# Single-residue changes in a nanobody designed against a bacterial cysteine methyltransferase

The target is a bacterial cysteine methyltransferase, possibly a single domain of the protein.

Target sequence: MKEPNERYRNFFHDVYEVVRLIPPGRVSTYGAIAGYLGSRQGARTVGWAMQAAHALSGPEYVPCHRVINRLGVLTGKQFFGSPTAMQEALEAEGVPIIDDQVQDFAQRFWDPSTELQA

Starting nanobody, numbered sequentially along the chain: QVQLQESGGGLVQAGGSLRLSCAASGSISDIYITTWYRQAPGKQREWVATMPYSGLTAYASSVEGRFTLSRDNAKNTVYLQMNSLKPEDTAVYYCNLERNYKGYWGQGTQVTVSS

The two are predicted to dock like this:
Amino acid sequence: MKEPNERYRNFFHDVYEVVRLIPPGRVSTYGAIAGYLGSRQGARTVGWAMQAAHALSGPEYVPCHRVINRLGVLTGKQFFGSPTAMQEALEAEGVPIIDDQVQDFAQRFWDPSTELQA
Amino acid sequence: QVQLQESGGGLVQAGGSLRLSCAASGSISDIYITTWYRQAPGKQREWVATMPYSGLTAYASSVEGRFTLSRDNAKNTVYLQMNSLKPEDTAVYYCNLERNYKGYWGQGTQVTVSS
Repeated sequence: MKEPNERYRNFFHDVYEVVRLIPPGRVSTYGAIAGYLGSRQGARTVGWAMQAAHALSGPEYVPCHRVINRLGVLTGKQFFGSPTAMQEALEAEGVPIIDDQVQDFAQRFWDPSTELQA
Repeated sequence: QVQLQESGGGLVQAGGSLRLSCAASGSISDIYITTWYRQAPGKQREWVATMPYSGLTAYASSVEGRFTLSRDNAKNTVYLQMNSLKPEDTAVYYCNLERNYKGYWGQGTQVTVSS
């Protein structure tokens, strides 16, 4: 039973590594991250990793506010400390939000499959 | 509040090198992600490189192999080593230091690369 926790912990770690590389002012999606890391885990499992990432702080900090759904919607906002915290973090980086949706999404989208070269 | 000072910019010939510094006025023990951007006149701000506290450093394809990020925690300073500079690297370079959901920007340092 401990092996399943280690398997998820390894994938979650990979997700965290990718998300830490999303620059301020840019956003990525659960699906784009899943695709970059291999389709075996899917976008839903990236979502679980983002939920778990909210317990991380300090050196392990993960900028969870930069991960949104494929439509540009802030579906993860409920895991932040207030109903507006995710939006406020993105707006402070110059990412405009209207009705829980990133504006100019195509211009702000950061796809790890094209942005990372290693 | 963390205040940042970029330095090390200047005028340099194509093919030359510069080392930019981003020094924080206070402790950077809670700075977990460092990003450099650059902005040329009339252009959008361009991502250059990102270095998390732990994990891999990533570079924009236009600078990979020529630019190197590093960090000196004892001096509360992040460095951007820029080698093999090209005229298209001309820009104001900004560092961003980030702690839990809060980022800090410096005022920028000018890099001018002449042919």

All structures and effects described here come from computational prediction and may differ from real binding.

## 1. Leu56→Asp

The Leu56→Asp change in CDR2 makes predicted binding much weaker than that of the starting design, which remains the template. Binder Leu56 only grazes target Glu17 and Leu21, yet the mutant has no reliable docked position. Aspartate may be repelled by Glu17, and it is a poor neighbor for a nonpolar leucine.

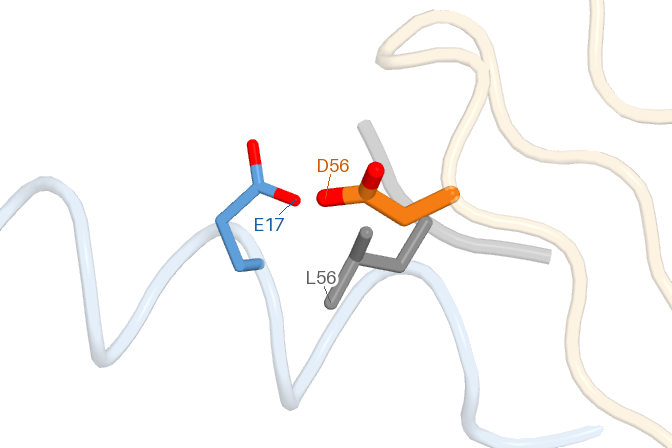
Leu56→Asp, overlaid on the template's pose near target Glu17, with the old side chain in gray, the new one in orange and the target in blue. Throughout, dashed lines are the polar contacts of just the one model drawn; the text follows the consensus of the predictions, so the two can differ.

## 2. Tyr101→Leu

Tyr101→Leu, in CDR3, is predicted to destabilize the complex. The tyrosine packs against target Tyr61, Pro63, His65 and Phe80, and hydrogen-bonds to the Val62 backbone and, through its own backbone, to Tyr61. Leucine keeps His65 and Phe80 and reaches Ala89, but loses the rest. A hydrogen bond gained elsewhere, from binder Gln44 to target Gln107, does not compensate.

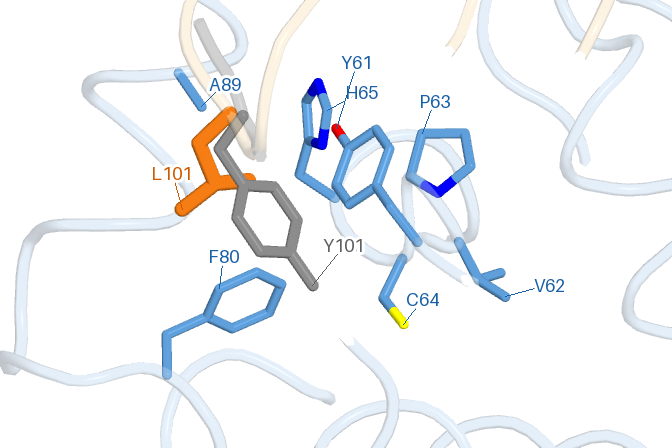
Tyr101→Leu with target Tyr61, Val62, Pro63, His65, Phe80 and Ala89.

## 3. Pro52→Glu

With Pro52→Glu in CDR2, predicted binding is far weaker. The proline rests on Arg20 and Leu21 of a target helix, whereas the mutant cannot be placed with confidence. Glutamate could in principle pair with Arg20, but the compact, nonpolar ring probably matters more, and it may also hold the loop in shape.

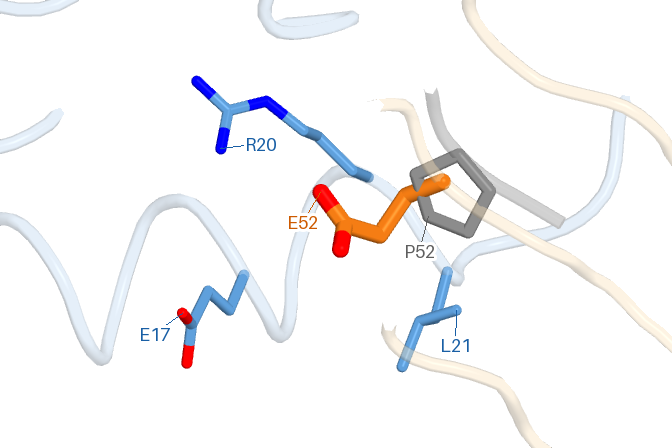
Pro52→Glu with target Glu17, Arg20 and Leu21.

## 4. Tyr101→Lys

Tyr101→Lys is predicted to be very harmful. No dependable complex is obtained once the ring is removed from among target Tyr61, Pro63, His65 and Phe80. Leucine at least retains some packing here, which suggests that a flexible, charged side chain suits this largely aromatic patch even less.

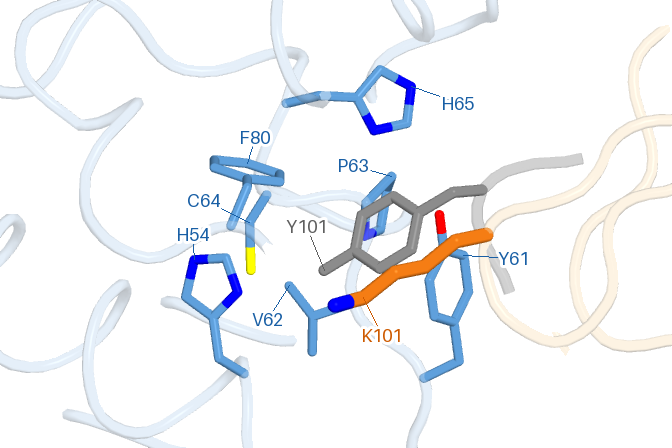
Tyr101→Lys with target Tyr61, Pro63, His65 and Phe80.

## 5. Asn100→Leu

The CDR3 change Asn100→Leu is predicted to be harmless, with no clear gain, and is not adopted. Both side chains lie against target Tyr61, while binder Tyr101 loses its hydrogen bond to the target Val62 backbone. The asparagine amide appears dispensable, but a more hydrophobic replacement brings no net benefit.

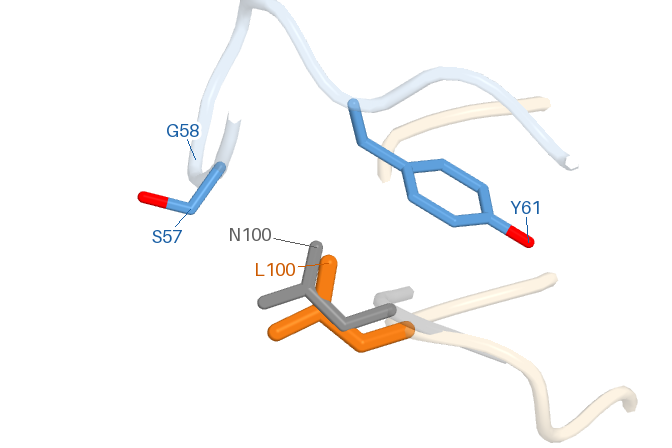
Asn100→Leu with target Ser57, Gly58 and Tyr61.

## 6. Gly55→Ser

Gly55→Ser, in CDR2, leaves predicted binding about the same, so the template keeps glycine. The glycine makes only marginal contact with target Glu17, and serine forms a hydrogen bond to target Arg20. A small side chain seems to fit, though a bond at the edge of an interface may do little more than replace one to water.

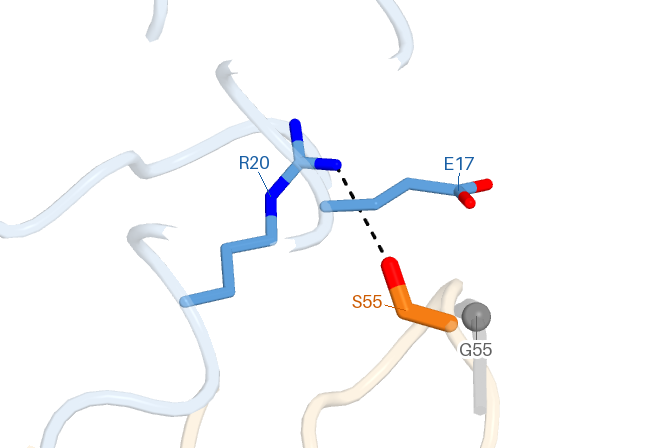
Gly55→Ser with target Glu17 and Arg20.

## 7. Pro52→Trp

Pro52→Trp is predicted to destabilize the complex severely. The proline's packing on target Arg20 and Leu21 gives way to an uncertain binding mode. Since a large aromatic residue fares as poorly as glutamate, hydrophobicity alone is apparently insufficient, and the size or backbone restraint of proline is probably needed.

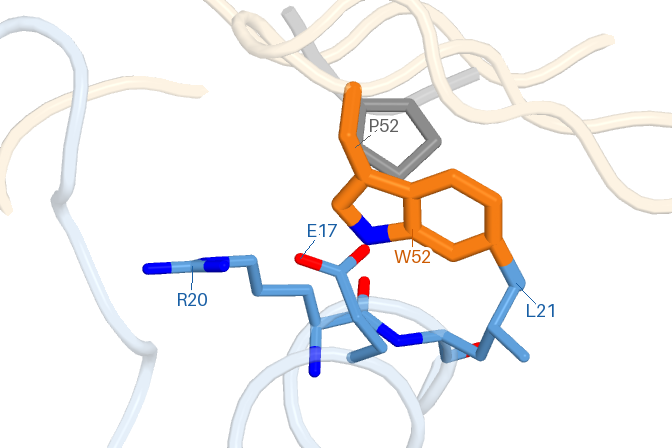
Pro52→Trp with target Glu17, Arg20 and Leu21.

## 8. Thr50→His

Predicted binding is much weaker for the CDR2 mutant Thr50→His. Threonine sits against target Leu21, and with histidine the nanobody finds no convincing position. The rigid, polar imidazole may be the wrong shape for a space occupied by a β-branched residue, and it offers little to a leucine.

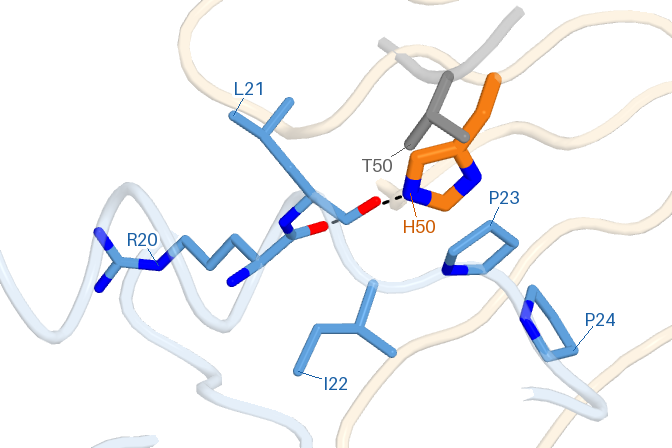
Thr50→His with target Arg20, Leu21, Ile22, Pro23 and Pro24.

## 9. Tyr101→Asn

Tyr101→Asn is predicted to be highly harmful, and the mutant yields no trustworthy complex. Asparagine can form hydrogen bonds, but it is probably too short and polar to cover target Tyr61, Pro63, His65 and Phe80. As with lysine, the penalty exceeds that of leucine, pointing to a need for nonpolar bulk.

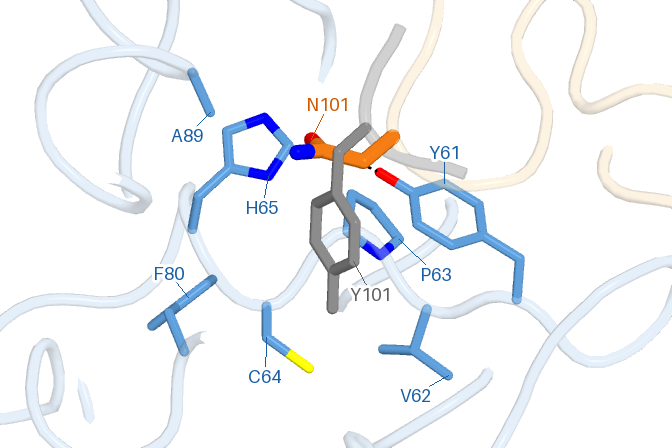
Tyr101→Asn with target Tyr61, Val62, Pro63, His65 and Phe80.

## 10. Pro52→Asp

The Pro52→Asp change greatly weakens predicted binding. The proline's contact with target Arg20 and Leu21 is again replaced by an unresolved docking position. Shortening the acidic side chain does not rescue it, consistent with a site that depends on the proline ring and gains nothing from a charge opposite to Arg20.

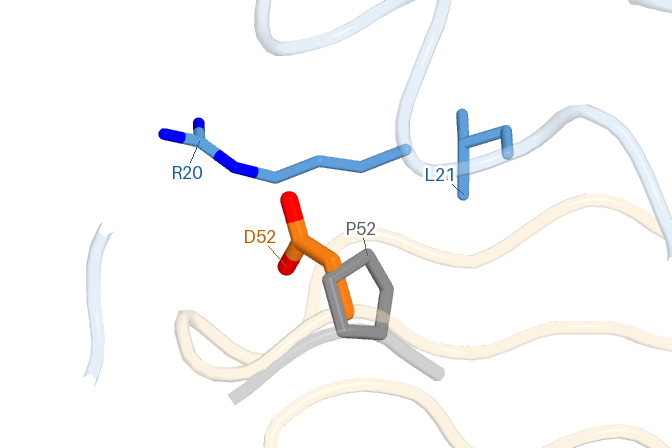
Pro52→Asp with target Arg20 and Leu21.

## 11. Ile33→Pro

Ile33→Pro, in CDR1, is predicted to destabilize the complex strongly. Isoleucine spans target Arg20, Tyr61 and Pro63, linking the helix to the neighboring loop, and the mutant has no well-defined placement. Proline has less reach and lacks a backbone NH, so it may both leave a gap and distort the end of CDR1.

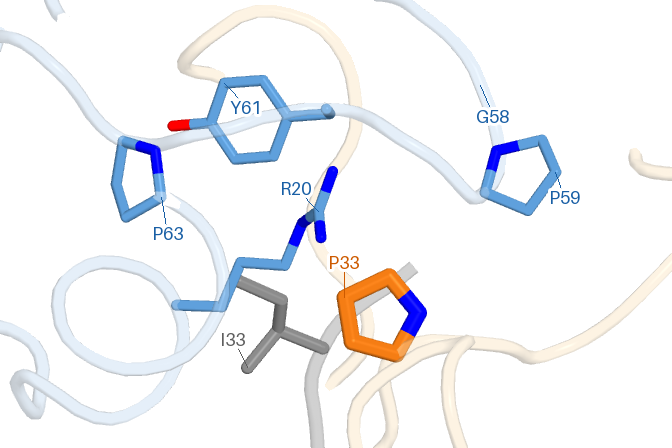
Ile33→Pro with target Arg20, Tyr61 and Pro63.

## 12. Ser54→Pro

For Ser54→Pro in CDR2, predicted binding is far weaker. The serine only brushes target Arg20, Pro59 and Glu60, yet the mutant cannot be docked reliably. Such light contacts do not explain the loss. Proline may instead be incompatible with the turn that presents binder Pro52 and Tyr53.

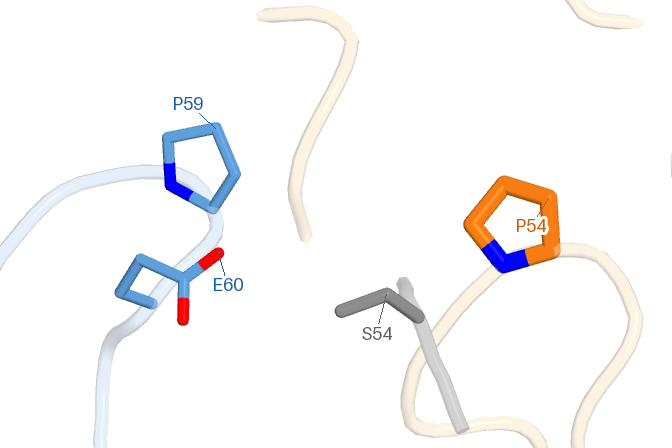
Ser54→Pro, overlaid on the template's pose, with target Pro59 and Glu60.

## 13. Asn100→Lys

Asn100→Lys is predicted to be helpful, and this mutant becomes the template. Lysine packs against target Tyr61 as asparagine does, and binder Tyr101 loses its hydrogen bond to the target Val62 backbone. Leucine produces the same pattern without a benefit, so these contacts do not account for the gain. The longer reach or positive charge of lysine may suit the adjacent target loop, with its backbone carbonyls.

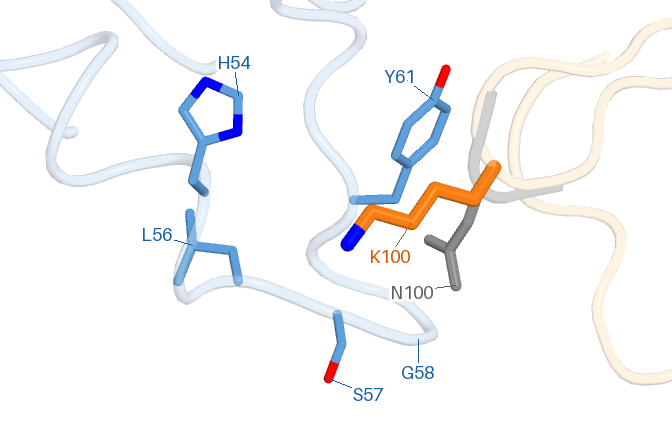
Asn100→Lys with target His54, Leu56, Ser57, Gly58 and Tyr61.

## 14. Thr50→Ile

Thr50→Ile is predicted to stabilize the complex and is carried forward, giving an Asn100→Lys/Thr50→Ile template. Isoleucine contacts target Leu21 as threonine does, although binder Ile33 no longer packs on target Arg20. Unlike histidine, isoleucine preserves the β-branched shape, and exchanging a hydroxyl for nonpolar carbon probably improves the match to Leu21.

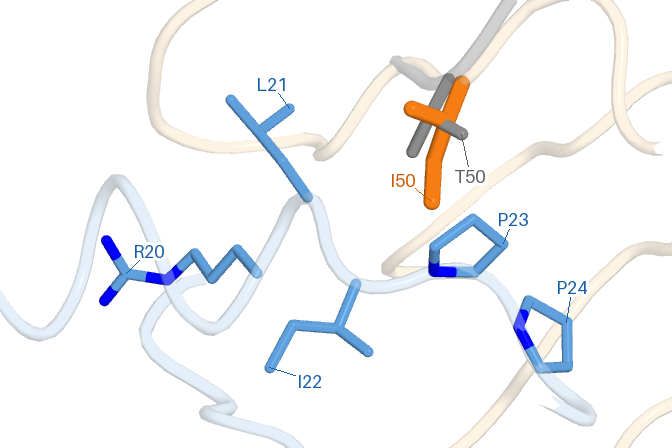
Thr50→Ile with target Arg20, Leu21, Ile22, Pro23 and Pro24.

## 15. Gly55→Tyr

Gly55→Tyr makes predicted binding much weaker. Where glycine just skims target Glu17, tyrosine lies against target Arg20. Relative to the template, binder Ile50 also gains contact with target Pro23, Tyr101 with Pro63, and Lys100 a hydrogen bond to the His54 backbone. These added contacts do not explain the decline. Because serine is tolerated, the bulky ring may strain the CDR2 turn or its approach to the helix.

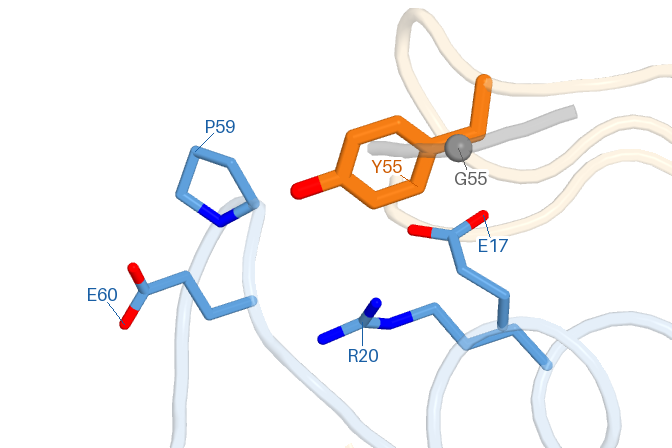
Gly55→Tyr with target Glu17, Arg20, Pro59 and Glu60.

## 16. Tyr32→Trp

The CDR1 change Tyr32→Trp is predicted to be harmful. Both rings pack against target Gly58, Pro59 and Tyr61, so the contacts leave the cause open. The larger indole reaches no new partner and may fit this stretch of loop less neatly.

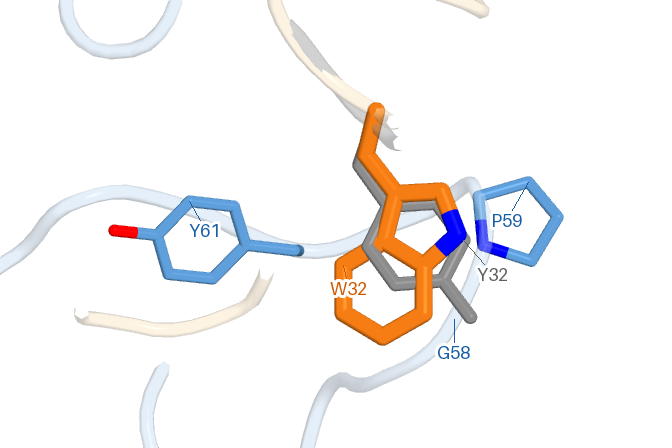
Tyr32→Trp with target Gly58, Pro59 and Tyr61.

## 17. Asn96→Trp

With Asn96→Trp at the base of CDR3, predicted binding is stronger, and the change joins the template. Asparagine scarcely reaches target Pro24 in the preceding template, whereas tryptophan packs against both Pro24 and Glu93. Binder Lys100 gains a hydrogen bond to the target His54 backbone, and Tyr101 gains one to His54 along with packing on Pro63. The indole probably fills unused space and may help seat CDR3, although some of these gains also occur with Gly55→Tyr and do not by themselves ensure improvement.

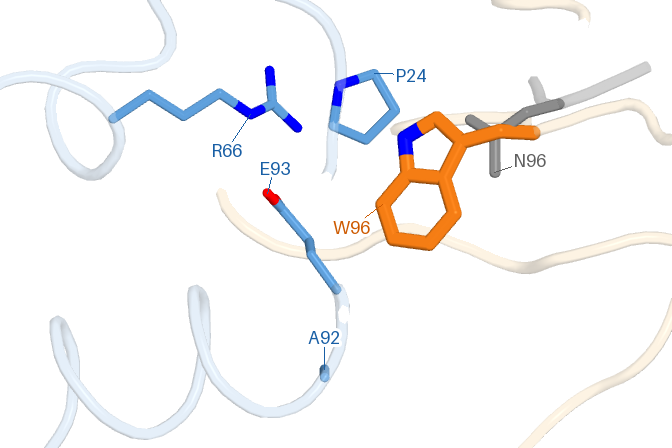
Asn96→Trp with target Pro24, Arg66, Ala92 and Glu93.

## 18. Thr35→Met

Thr35→Met, at the end of CDR1, is predicted to destabilize the complex markedly. Threonine packs against target Pro24, and no credible arrangement emerges with methionine. Binder Tyr37 and Trp96 already flank the same proline, so there is probably no room for a longer side chain.

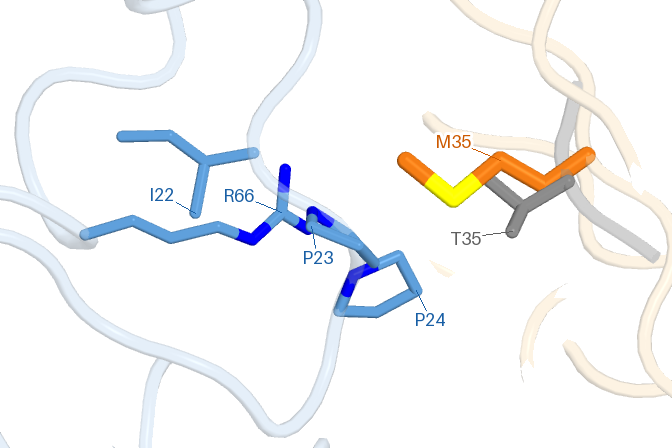
Thr35→Met with target Ile22, Pro23, Pro24 and Arg66.

## 19. Tyr101→Ile

Tyr101→Ile weakens predicted binding, and tyrosine is retained. In this template it packs against target Tyr61, Pro63, Cys64, His65 and Phe80, with a hydrogen bond to His54 and another from its backbone to Tyr61. Isoleucine, like leucine, contacts only His65, Phe80 and Ala89. Binder Lys100 also loses its hydrogen bonds to the backbone of target His54 and Leu56, suggesting that the tyrosine helps position its neighbor.

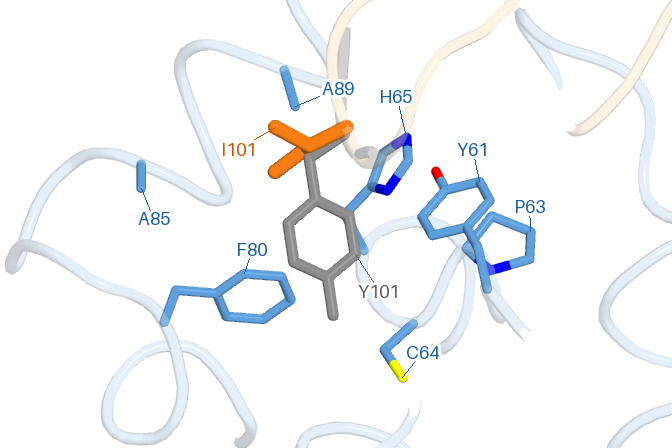
Tyr101→Ile with target Tyr61, Pro63, Cys64, His65, Phe80 and Ala89.

## Final design and target preferences

The best design is Thr50→Ile/Asn96→Trp/Asn100→Lys. Its interface is modelled with confidence, and its predicted binding is much stronger than that of the starting nanobody.

Final sequence: QVQLQESGGGLVQAGGSLRLSCAASGSISDIYITTWYRQAPGKQREWVAIMPYSGLTAYASSVEGRFTLSRDNAKNTVYLQMNSLKPEDTAVYYCWLERKYKGYWGQGTQVTVSS

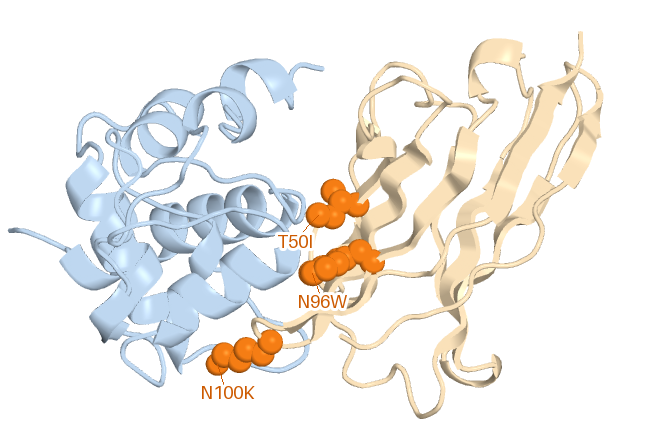
The final complex, with the target in pale blue, the binder in pale orange and the side chains that differ from the start as orange spheres.

Around target Arg20, Leu21, Pro23 and Pro24, the predictions favor closely fitted, mostly nonpolar side chains. Binder Ile50, Pro52 and Ala58 cover Leu21, while Thr35, Tyr37, Trp47 and Trp96 enclose the prolines, with Tyr37 hydrogen-bonding to the Pro24 backbone. Added bulk is favored at position 96, where tryptophan bridges a gap toward target Glu93.

Along the target segment from His54 to Arg66, the predictions favor tyrosine at binder position 101, which combines broad ring packing with hydrogen bonds. Aliphatic residues are partial substitutes, and lysine and asparagine are much poorer. Lysine is preferred at position 100, where it lies against target Tyr61 and, in the final design, reaches the His54 and Leu56 backbone. Binder Tyr32 and Ile33 also cover Tyr61. Binder Glu98 hydrogen-bonds to Tyr61 and forms a salt bridge with target Arg66, although it lies near the like-charged Glu93 and no mutant tests its contribution.

On the binder, the predictions disfavor replacing Pro52, introducing proline at 33 or 54, and placing aspartate at 56. They also disfavor methionine at 35, histidine at 50, tryptophan at 32 and tyrosine at 55, where a small residue is preferred. Extra contacts alone are not enough, and the favored side chains are those that appear to fit the available space without disturbing the binder's loops.